# A helical minibinder against a lobster kinase-like protein

The target was the sperm motility kinase 2B-like protein of the American lobster, Homarus americanus, possibly just one domain of it. Its site was a largely helical surface where exposed nonpolar side chains lay among loops and acidic residues.

Target sequence: MSFCKGRTFIDILNHPKLLTAANIIQIYIAVARSLDEIHGQGVVHNDFKEDNVLIEENTADGSFTAHIIDFGLSTAVGELTNISGSPSDFPFYAPEILAGHPCHPKADVFSLGFTLNFVTETLLSDRHLKAWPPGTRQLFLDMLQQNPVDLPDLCEVIRRLESSLQQLICHSVIQSPPYIP

Starting binder, 93 residues: SDAGKRKLTEWEANLFRQRIYFLQFMAKFADRFIEDGEIEAARAQLAKFEKRYEELAGEMDEFDPEGDEALQEIKELADKVEKIAAELKKEIQ

A model of the two together, with the target as the first chain:
């Protein structure tokens, strides 16, 4: 297997003073967009978690690209997996996958919501979180509802993250923008 | 008495389990910092652990544990993770 570019979620977020509150949302958007592209090909990943995404910063413009890896459990929509277990052992898998239901992109929305909530709550500083507009973290809770029909689709996830990013940008234009560690 | 306390919903139980999972990883990150000799980073991570654990414990107290196997299991898991963090705190005293 060729060398993959980028760093894991944990590796990139272990250097918080190099990342602004806006940079973190930009990274989350890049991950959601990469997952949405996979869904556009008719594929459900089924094993999305922080270990399975690499983040690359484009030095030319400071943008971020996400590379989703390890498709060993991926399926077409409507197929079944052999995944089984309890929610306490596998909190990153959607409940319907653990129950043996046919695969749907909403299972990856749940796993994305778990992953974003996980890195947010375990790696980010209170200073980063305080800078985010209200409702940004509520999105991740909305992505963790038990019934897949209640989950936002990835277009809605991306739209809500982009709204949060735009609000951060608008506030920084009003006054001299401080670096937010 | 249990005046004003109610039973845990399945959704609330799942969110509590996720927060225990997060606490487990905060302890793991602190342990990794100790291994690497980054003691101040370890202290910061354990301080975050303590704050999040106290929030979780306080929220769990709003629910009636009698006859609720999920809440009892969750409290047992939380206790195990807190003991791990306590050992790490002793290690870097």
């Amino acid at each position: 297997m060729s060398f993959c570019k980028g760093r894991t979620f944990i590796d990139i977020l272990n250097h918080p003073k190099l990342l602004t509150a806006a940079n973190i949302i930009q990274i989350y958007i890049a991950v959601a967009r990469s997952l949405d592209e996979i869904h556009g090909q008719g594929v459900v990943h089924n094993d999305f978690k922080e270990d399975n995404v690499l983040i690359e910063e484009n030095t030319a413009d400071g943008s971020f690209t996400a590379h989703i890896i390890d498709f060993g459990l991926s399926t077409a929509v409507g197929e079944l997996t052999n995944i089984s277990g309890s929610p306490s052992d596998f909190p990153f898998y959607a409940p319907e996958i653990l129950a043996g239901h046919p695969c749907h992109p909403k299972a990856d929305v749940f796993s994305l919501g778990f992953t974003l909530n996980f890195v947010t709550e375990t790696l980010l500083s209170d200073r980063h979180l305080k800078a985010w507009p209200p409702g940004t973290r509520q999105l991740f809770l909305d992505m963790l509802q038990q019934n897949p029909v209640d989950l936002p689709d990835l277009c809605e996830v991306i739209r809500r993250l982009e709204s949060s990013l735009q609000q951060l940008i608008c506030h920084s234009v009003i006054q001299s923008p401080p670096y937010i560690p | 008495s249990d005046a004003g306390k109610r039973k845990l919903t399945e959704w609330e139980a799942n969110l509590f389990r996720q927060r225990i999972y997060f606490l487990q990883f905060m302890a793991k990150f602190a342990d990794r910092f100790i291994e690497d000799g980054e003691i101040e980073a370890a202290r910061a991570q354990l301080a975050k652990f303590e704050k999040r654990y106290e929030e979780l414990a306080g929220e769990m107290d709003e629910f009636d544990p009698e006859g609720d196997e999920a809440l009892q299991e969750i409290k047992e898991l939380a206790d195990k993770v807190e003991k791990i963090a306590a050992e790490l705190k002793k290690e870097i005293q």

At the outset, the binder's first helix laid Y21, F22 and F25 against a patch formed by target P91, F114 and F118. Its second helix offered polar side chains to the target stretch from E121 to D126. All structures and binding effects described here were predicted by computation, not measured. Each candidate was made from the best design so far, the incumbent, and compared with it.

## The rim of the interface

The first candidate, Q45->E, scored below the starting design. Binder Q45, on helix 2, had hydrogen-bonded to the backbone of target T122, and with glutamate the complex could not be modelled reliably. Glutamine can donate a hydrogen bond to a backbone carbonyl and charged glutamate cannot, which may explain the setback.

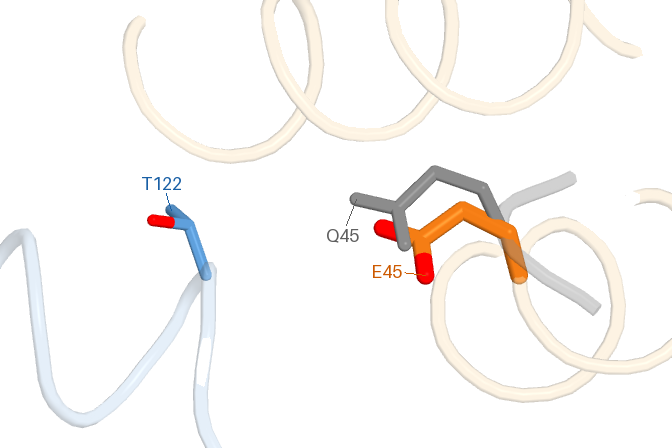
Q45->E beside target T122, with the old side chain in gray, the new one in orange and target residues in blue. Each close-up shows one of several predicted models, with close polar atoms joined by dashes; only those that persist from model to model count as bonds in the text.

With E73->L, on helix 3, predicted binding was essentially unchanged. The glutamate had only grazed target S88, and leucine made no lasting contact. Elsewhere, binder W11 picked up target L144 and Q145, to no net benefit, and the starting design remained the incumbent.

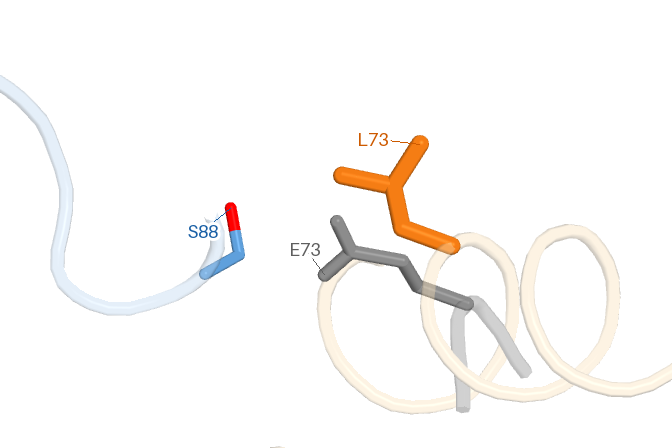
E73->L near target S88.

F29->L was predicted to boost binding and became the incumbent. Near the end of helix 1, the phenylalanine had rested against target I10 and L123, whereas leucine merely brushed target N14 and L123. However, binder F25 gained I10 and T122, and binder R52 gained a hydrogen bond to the E121 backbone, although binder R17 lost S88. Perhaps the smaller side chain let its neighbours settle closer.

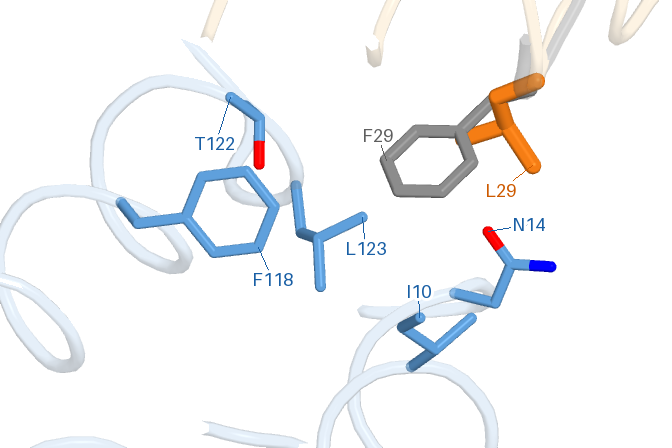
F29->L with target I10, N14, F118, T122 and L123.

## Along the face of helix 1

F25->G was predicted to bind more weakly. The ring had covered target I10, F118 and T122, and glycine barely reached the last two. Binder F22 and K48 also lost contacts around T122, and gains by binder R17 and Y21 at the target's P87–F92 loop did not compensate. Glycine probably left nonpolar surface uncovered, and it also tends to destabilize helices.

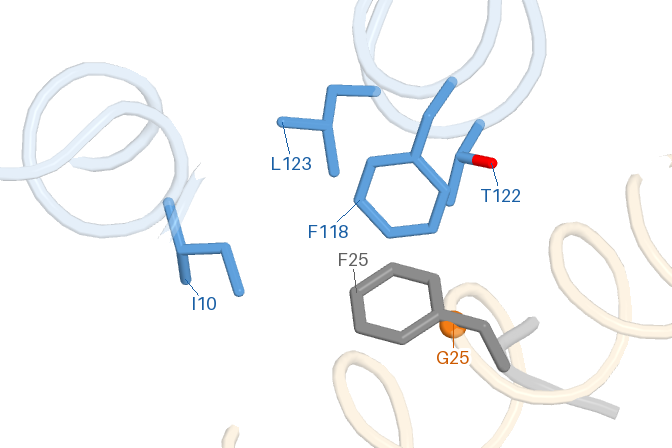
F25->G with target I10, F118, T122 and L123.

The next candidate, W11->Y, scored above the incumbent and replaced it. At the start of helix 1, tryptophan had leaned on target Q145 alone. Tyrosine lay against L144, Q145 and Q146 and hydrogen-bonded to the backbone of L141, so a slimmer ring tipped with a hydroxyl seemed to suit this edge. The gain came despite the loss of the salt bridge from binder R52 to target D126.

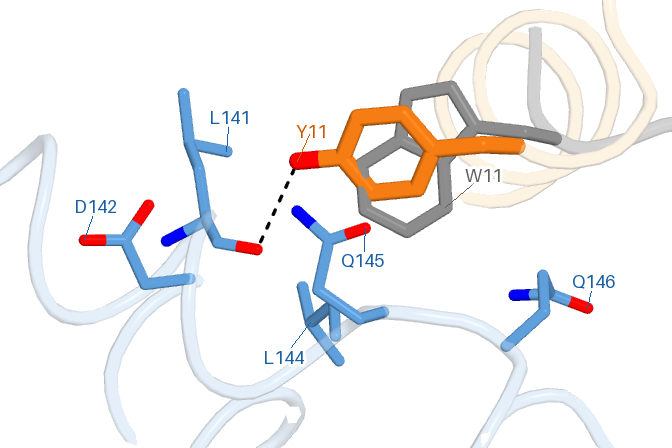
W11->Y with target L141, D142, L144, Q145 and Q146.

Predicted binding was sharply reduced by F22->I. Binder F22 sat at the centre of the site, spanning target F114, N117, F118, E121 and T122. Isoleucine kept the last three but lost F114 and N117, and binder Y11 slipped off L144. A short, branched side chain was hydrophobic but apparently lacked the ring's reach and flat face.

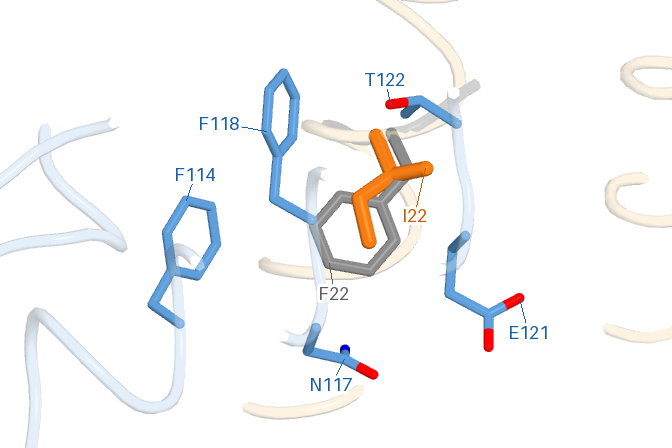
F22->I with target F114, N117, F118, E121 and T122.

F25->Y scored far below the incumbent. Phenylalanine had nestled among target I10, F118, T122 and L123, but with tyrosine the binder shifted, carrying the ring to E50, P91, F92, F114 and F118. Binder L29 picked up I10, while Y11 lost L141, L144 and Q145. The original, mostly nonpolar niche may have had neither room nor a partner for a hydroxyl.

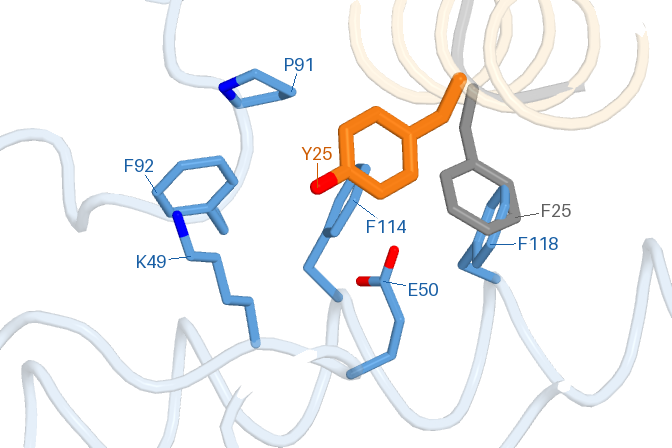
F25->Y with target K49, E50, P91, F92, F114 and F118, the old binder laid onto the new pose.

Y11->Q was predicted to diminish binding greatly. Glutamine only skimmed target L144 and Q146, losing both the tyrosine's close packing and its bond to the L141 backbone. An amide can form hydrogen bonds, but the ring was probably needed to cover this surface and hold the donor in place.

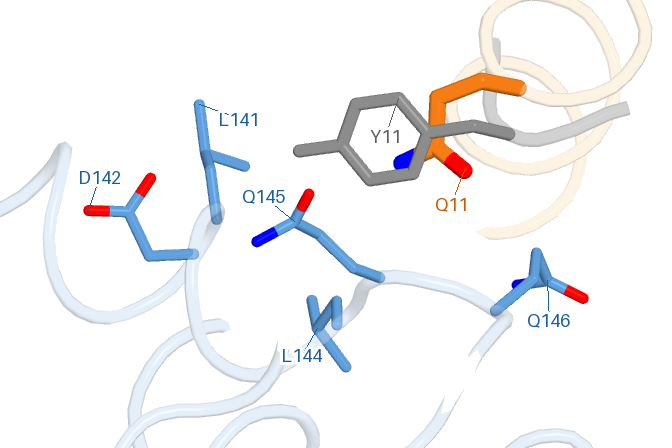
Y11->Q with target L141, D142, L144, Q145 and Q146.

Together, L15->I and M26->N reduced predicted binding. Binder L15 had touched target L141 and L144, and isoleucine kept only L144. Binder M26 had lain against T122, while the shorter, polar asparagine found no steady partner. The salt bridge from binder R52 to target E121 went too. Both mutations gave up packing, so neither could be singled out.

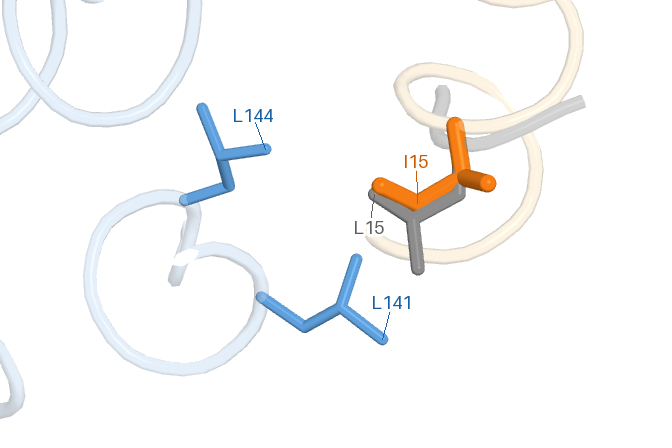
L15->I with target L141 and L144.

## The aromatic patch and its polar flanks

The pair Y21->A and K51->Y scored far below the incumbent, and no dependable binding mode emerged. Binder Y21 had covered target P91, F114 and F118, while K51 on helix 2 had formed a salt bridge with D126. The candidate removed a central ring and a charge pair at once, and either loss could have mattered.

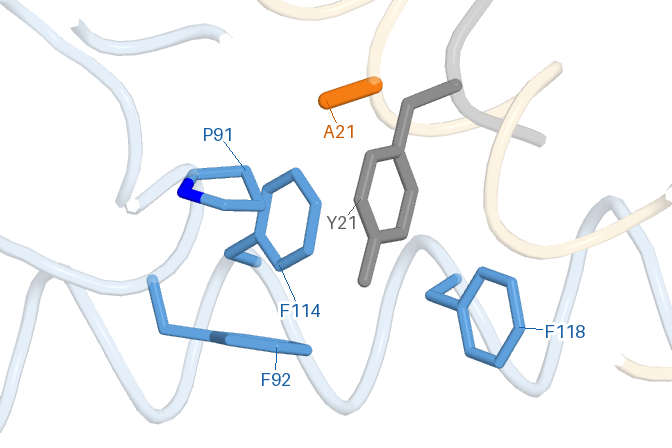
Y21->A with target P91, F92, F114 and F118.

On its own, Y21->L was predicted to bind much more weakly. Leucine made only glancing contact with target P91 and none with F114 or F118, and binder Q18 lost L144. Aromatic rings fit well against proline and phenylalanine, and a smaller aliphatic group seemed unable to bridge them. This suggested that removing Y21 could have been enough to undo the previous candidate.

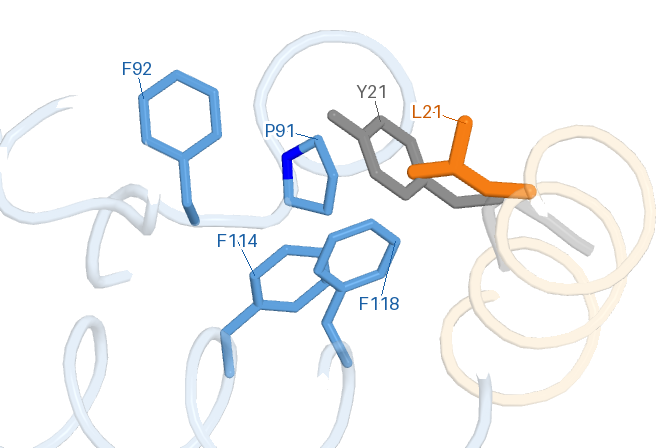
Y21->L with target P91, F92, F114 and F118.

Y11->R combined with Q18->R was predicted to diminish binding severely, and the binder's placement became uncertain. Y11 had held the target's L141–Q146 edge, and binder Q18 had fitted against F114 and L144. Long, charged side chains were plausibly a poor match for these largely nonpolar contacts, though their separate effects were not resolved.

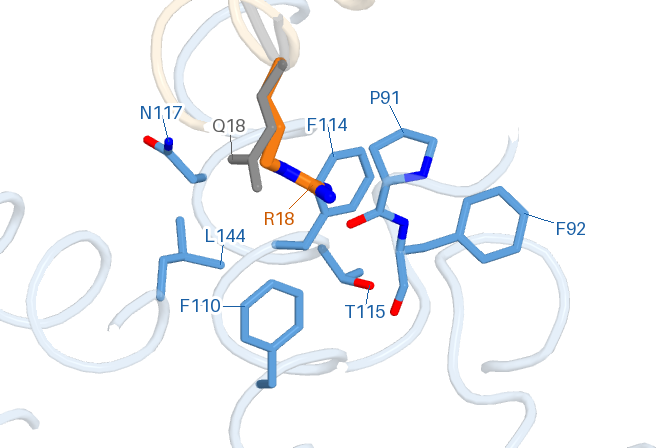
Q18->R with target P91, F92, F110, F114, T115, N117 and L144, the variant laid onto the earlier design's pose.

With Y11->M, predicted binding was again greatly reduced. Methionine still lay against target L144 and Q145, but lost Q146 and the hydrogen bond to L141, and binder L15 came away from L144. Since tryptophan and glutamine had also fared worse than tyrosine, the position appeared to favor a ring and a well-placed donor together.

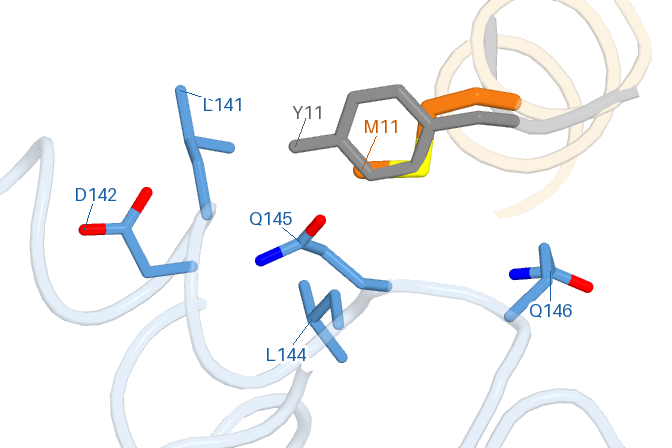
Y11->M with target L141, D142, L144, Q145 and Q146.

K48->Y, on helix 2, scored far below the incumbent and left the docking unresolved. The lysine had run along target T122 and hydrogen-bonded to the backbone of T122 and L124. A flexible chain ending in an ammonium group can serve several carbonyls at once, which a rigid, bulky phenol probably could not do here.

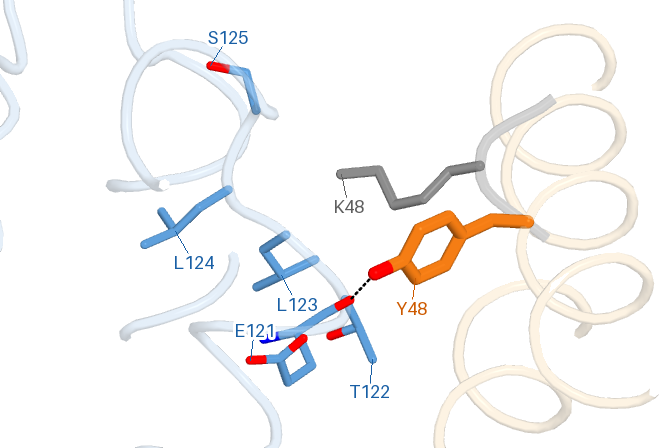
K48->Y with target E121, T122, L123, L124 and S125.

The combination of L15->E and F22->Q was predicted to bind far more weakly, with no trustworthy model of the complex. Binder L15 had met the target's L141 and L144, and F22 had stretched from F114 to T122. Both nonpolar contacts were handed to polar groups, which are costly to bury. The isoleucine result made F22 a likely culprit, but the glutamate may have contributed.

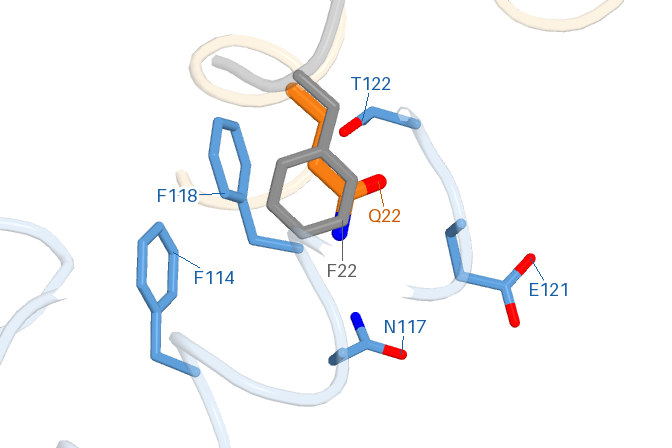
F22->Q with target F114, N117, F118, E121 and T122.

## The P87 loop and the T122 backbone

R17->F together with Q45->K improved predicted binding, and both were kept. On helix 1, arginine had touched target S88, while phenylalanine covered P87 as well, and binder N14 also gained P87. On helix 2, lysine preserved the hydrogen bond to the T122 backbone, consistent with the donor role inferred from Q45->E. Ring packing against proline and extra positive charge near an acidic stretch could each have helped, but neither mutation was tried alone.

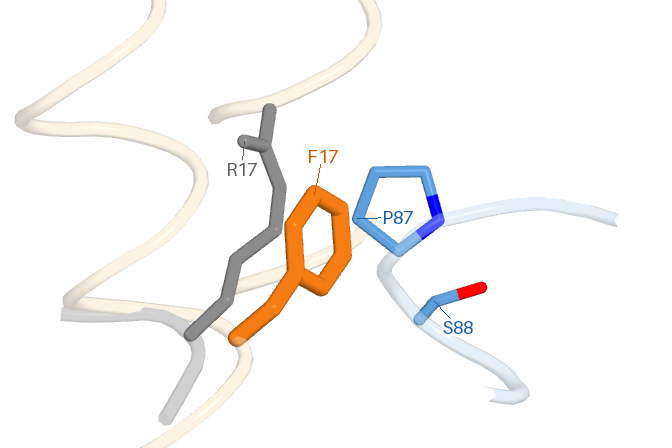
R17->F with target P87 and S88.

## The assembled interface

That candidate was the best overall, carrying W11->Y, R17->F, F29->L and Q45->K. It scored far above the starting design, and its interface was predicted with confidence.

Final binder: SDAGKRKLTEYEANLFFQRIYFLQFMAKLADRFIEDGEIEAARAKLAKFEKRYEELAGEMDEFDPEGDEALQEIKELADKVEKIAAELKKEIQ

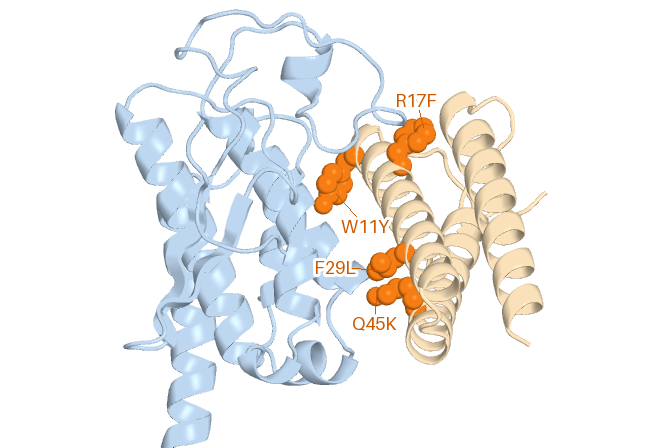
The final complex, with the target in pale blue, the binder in pale orange and side chains that differ from the start as orange spheres.

The predictions favored an aromatic core on binder helix 1: Y21 over target P91, F92, F114 and F118, F22 reaching from F114 to T122, and F25 among I10, F118, T122 and L123. Smaller side chains fared worse at all three positions, as did an added hydroxyl at 25. At the target's L141–Q146 edge they favored tyrosine at binder position 11, for both packing and a backbone hydrogen bond. Leucine was preferred to phenylalanine at 29. Support for phenylalanine at 17, and for keeping L15, Q18 and M26, came only from paired mutations.

On binder helix 2, the predictions favored flexible hydrogen-bond donors at 45 and 48, facing the backbone of target T122 and L124. The best design also paired binder K51 with target D126 and R52 with E121, although R52 lay close to the like charge of target R137. By these predictions, a design should avoid an acid at 45, a bulky ring at 48, and trading the nonpolar contacts of helix 1 for polar or charged side chains.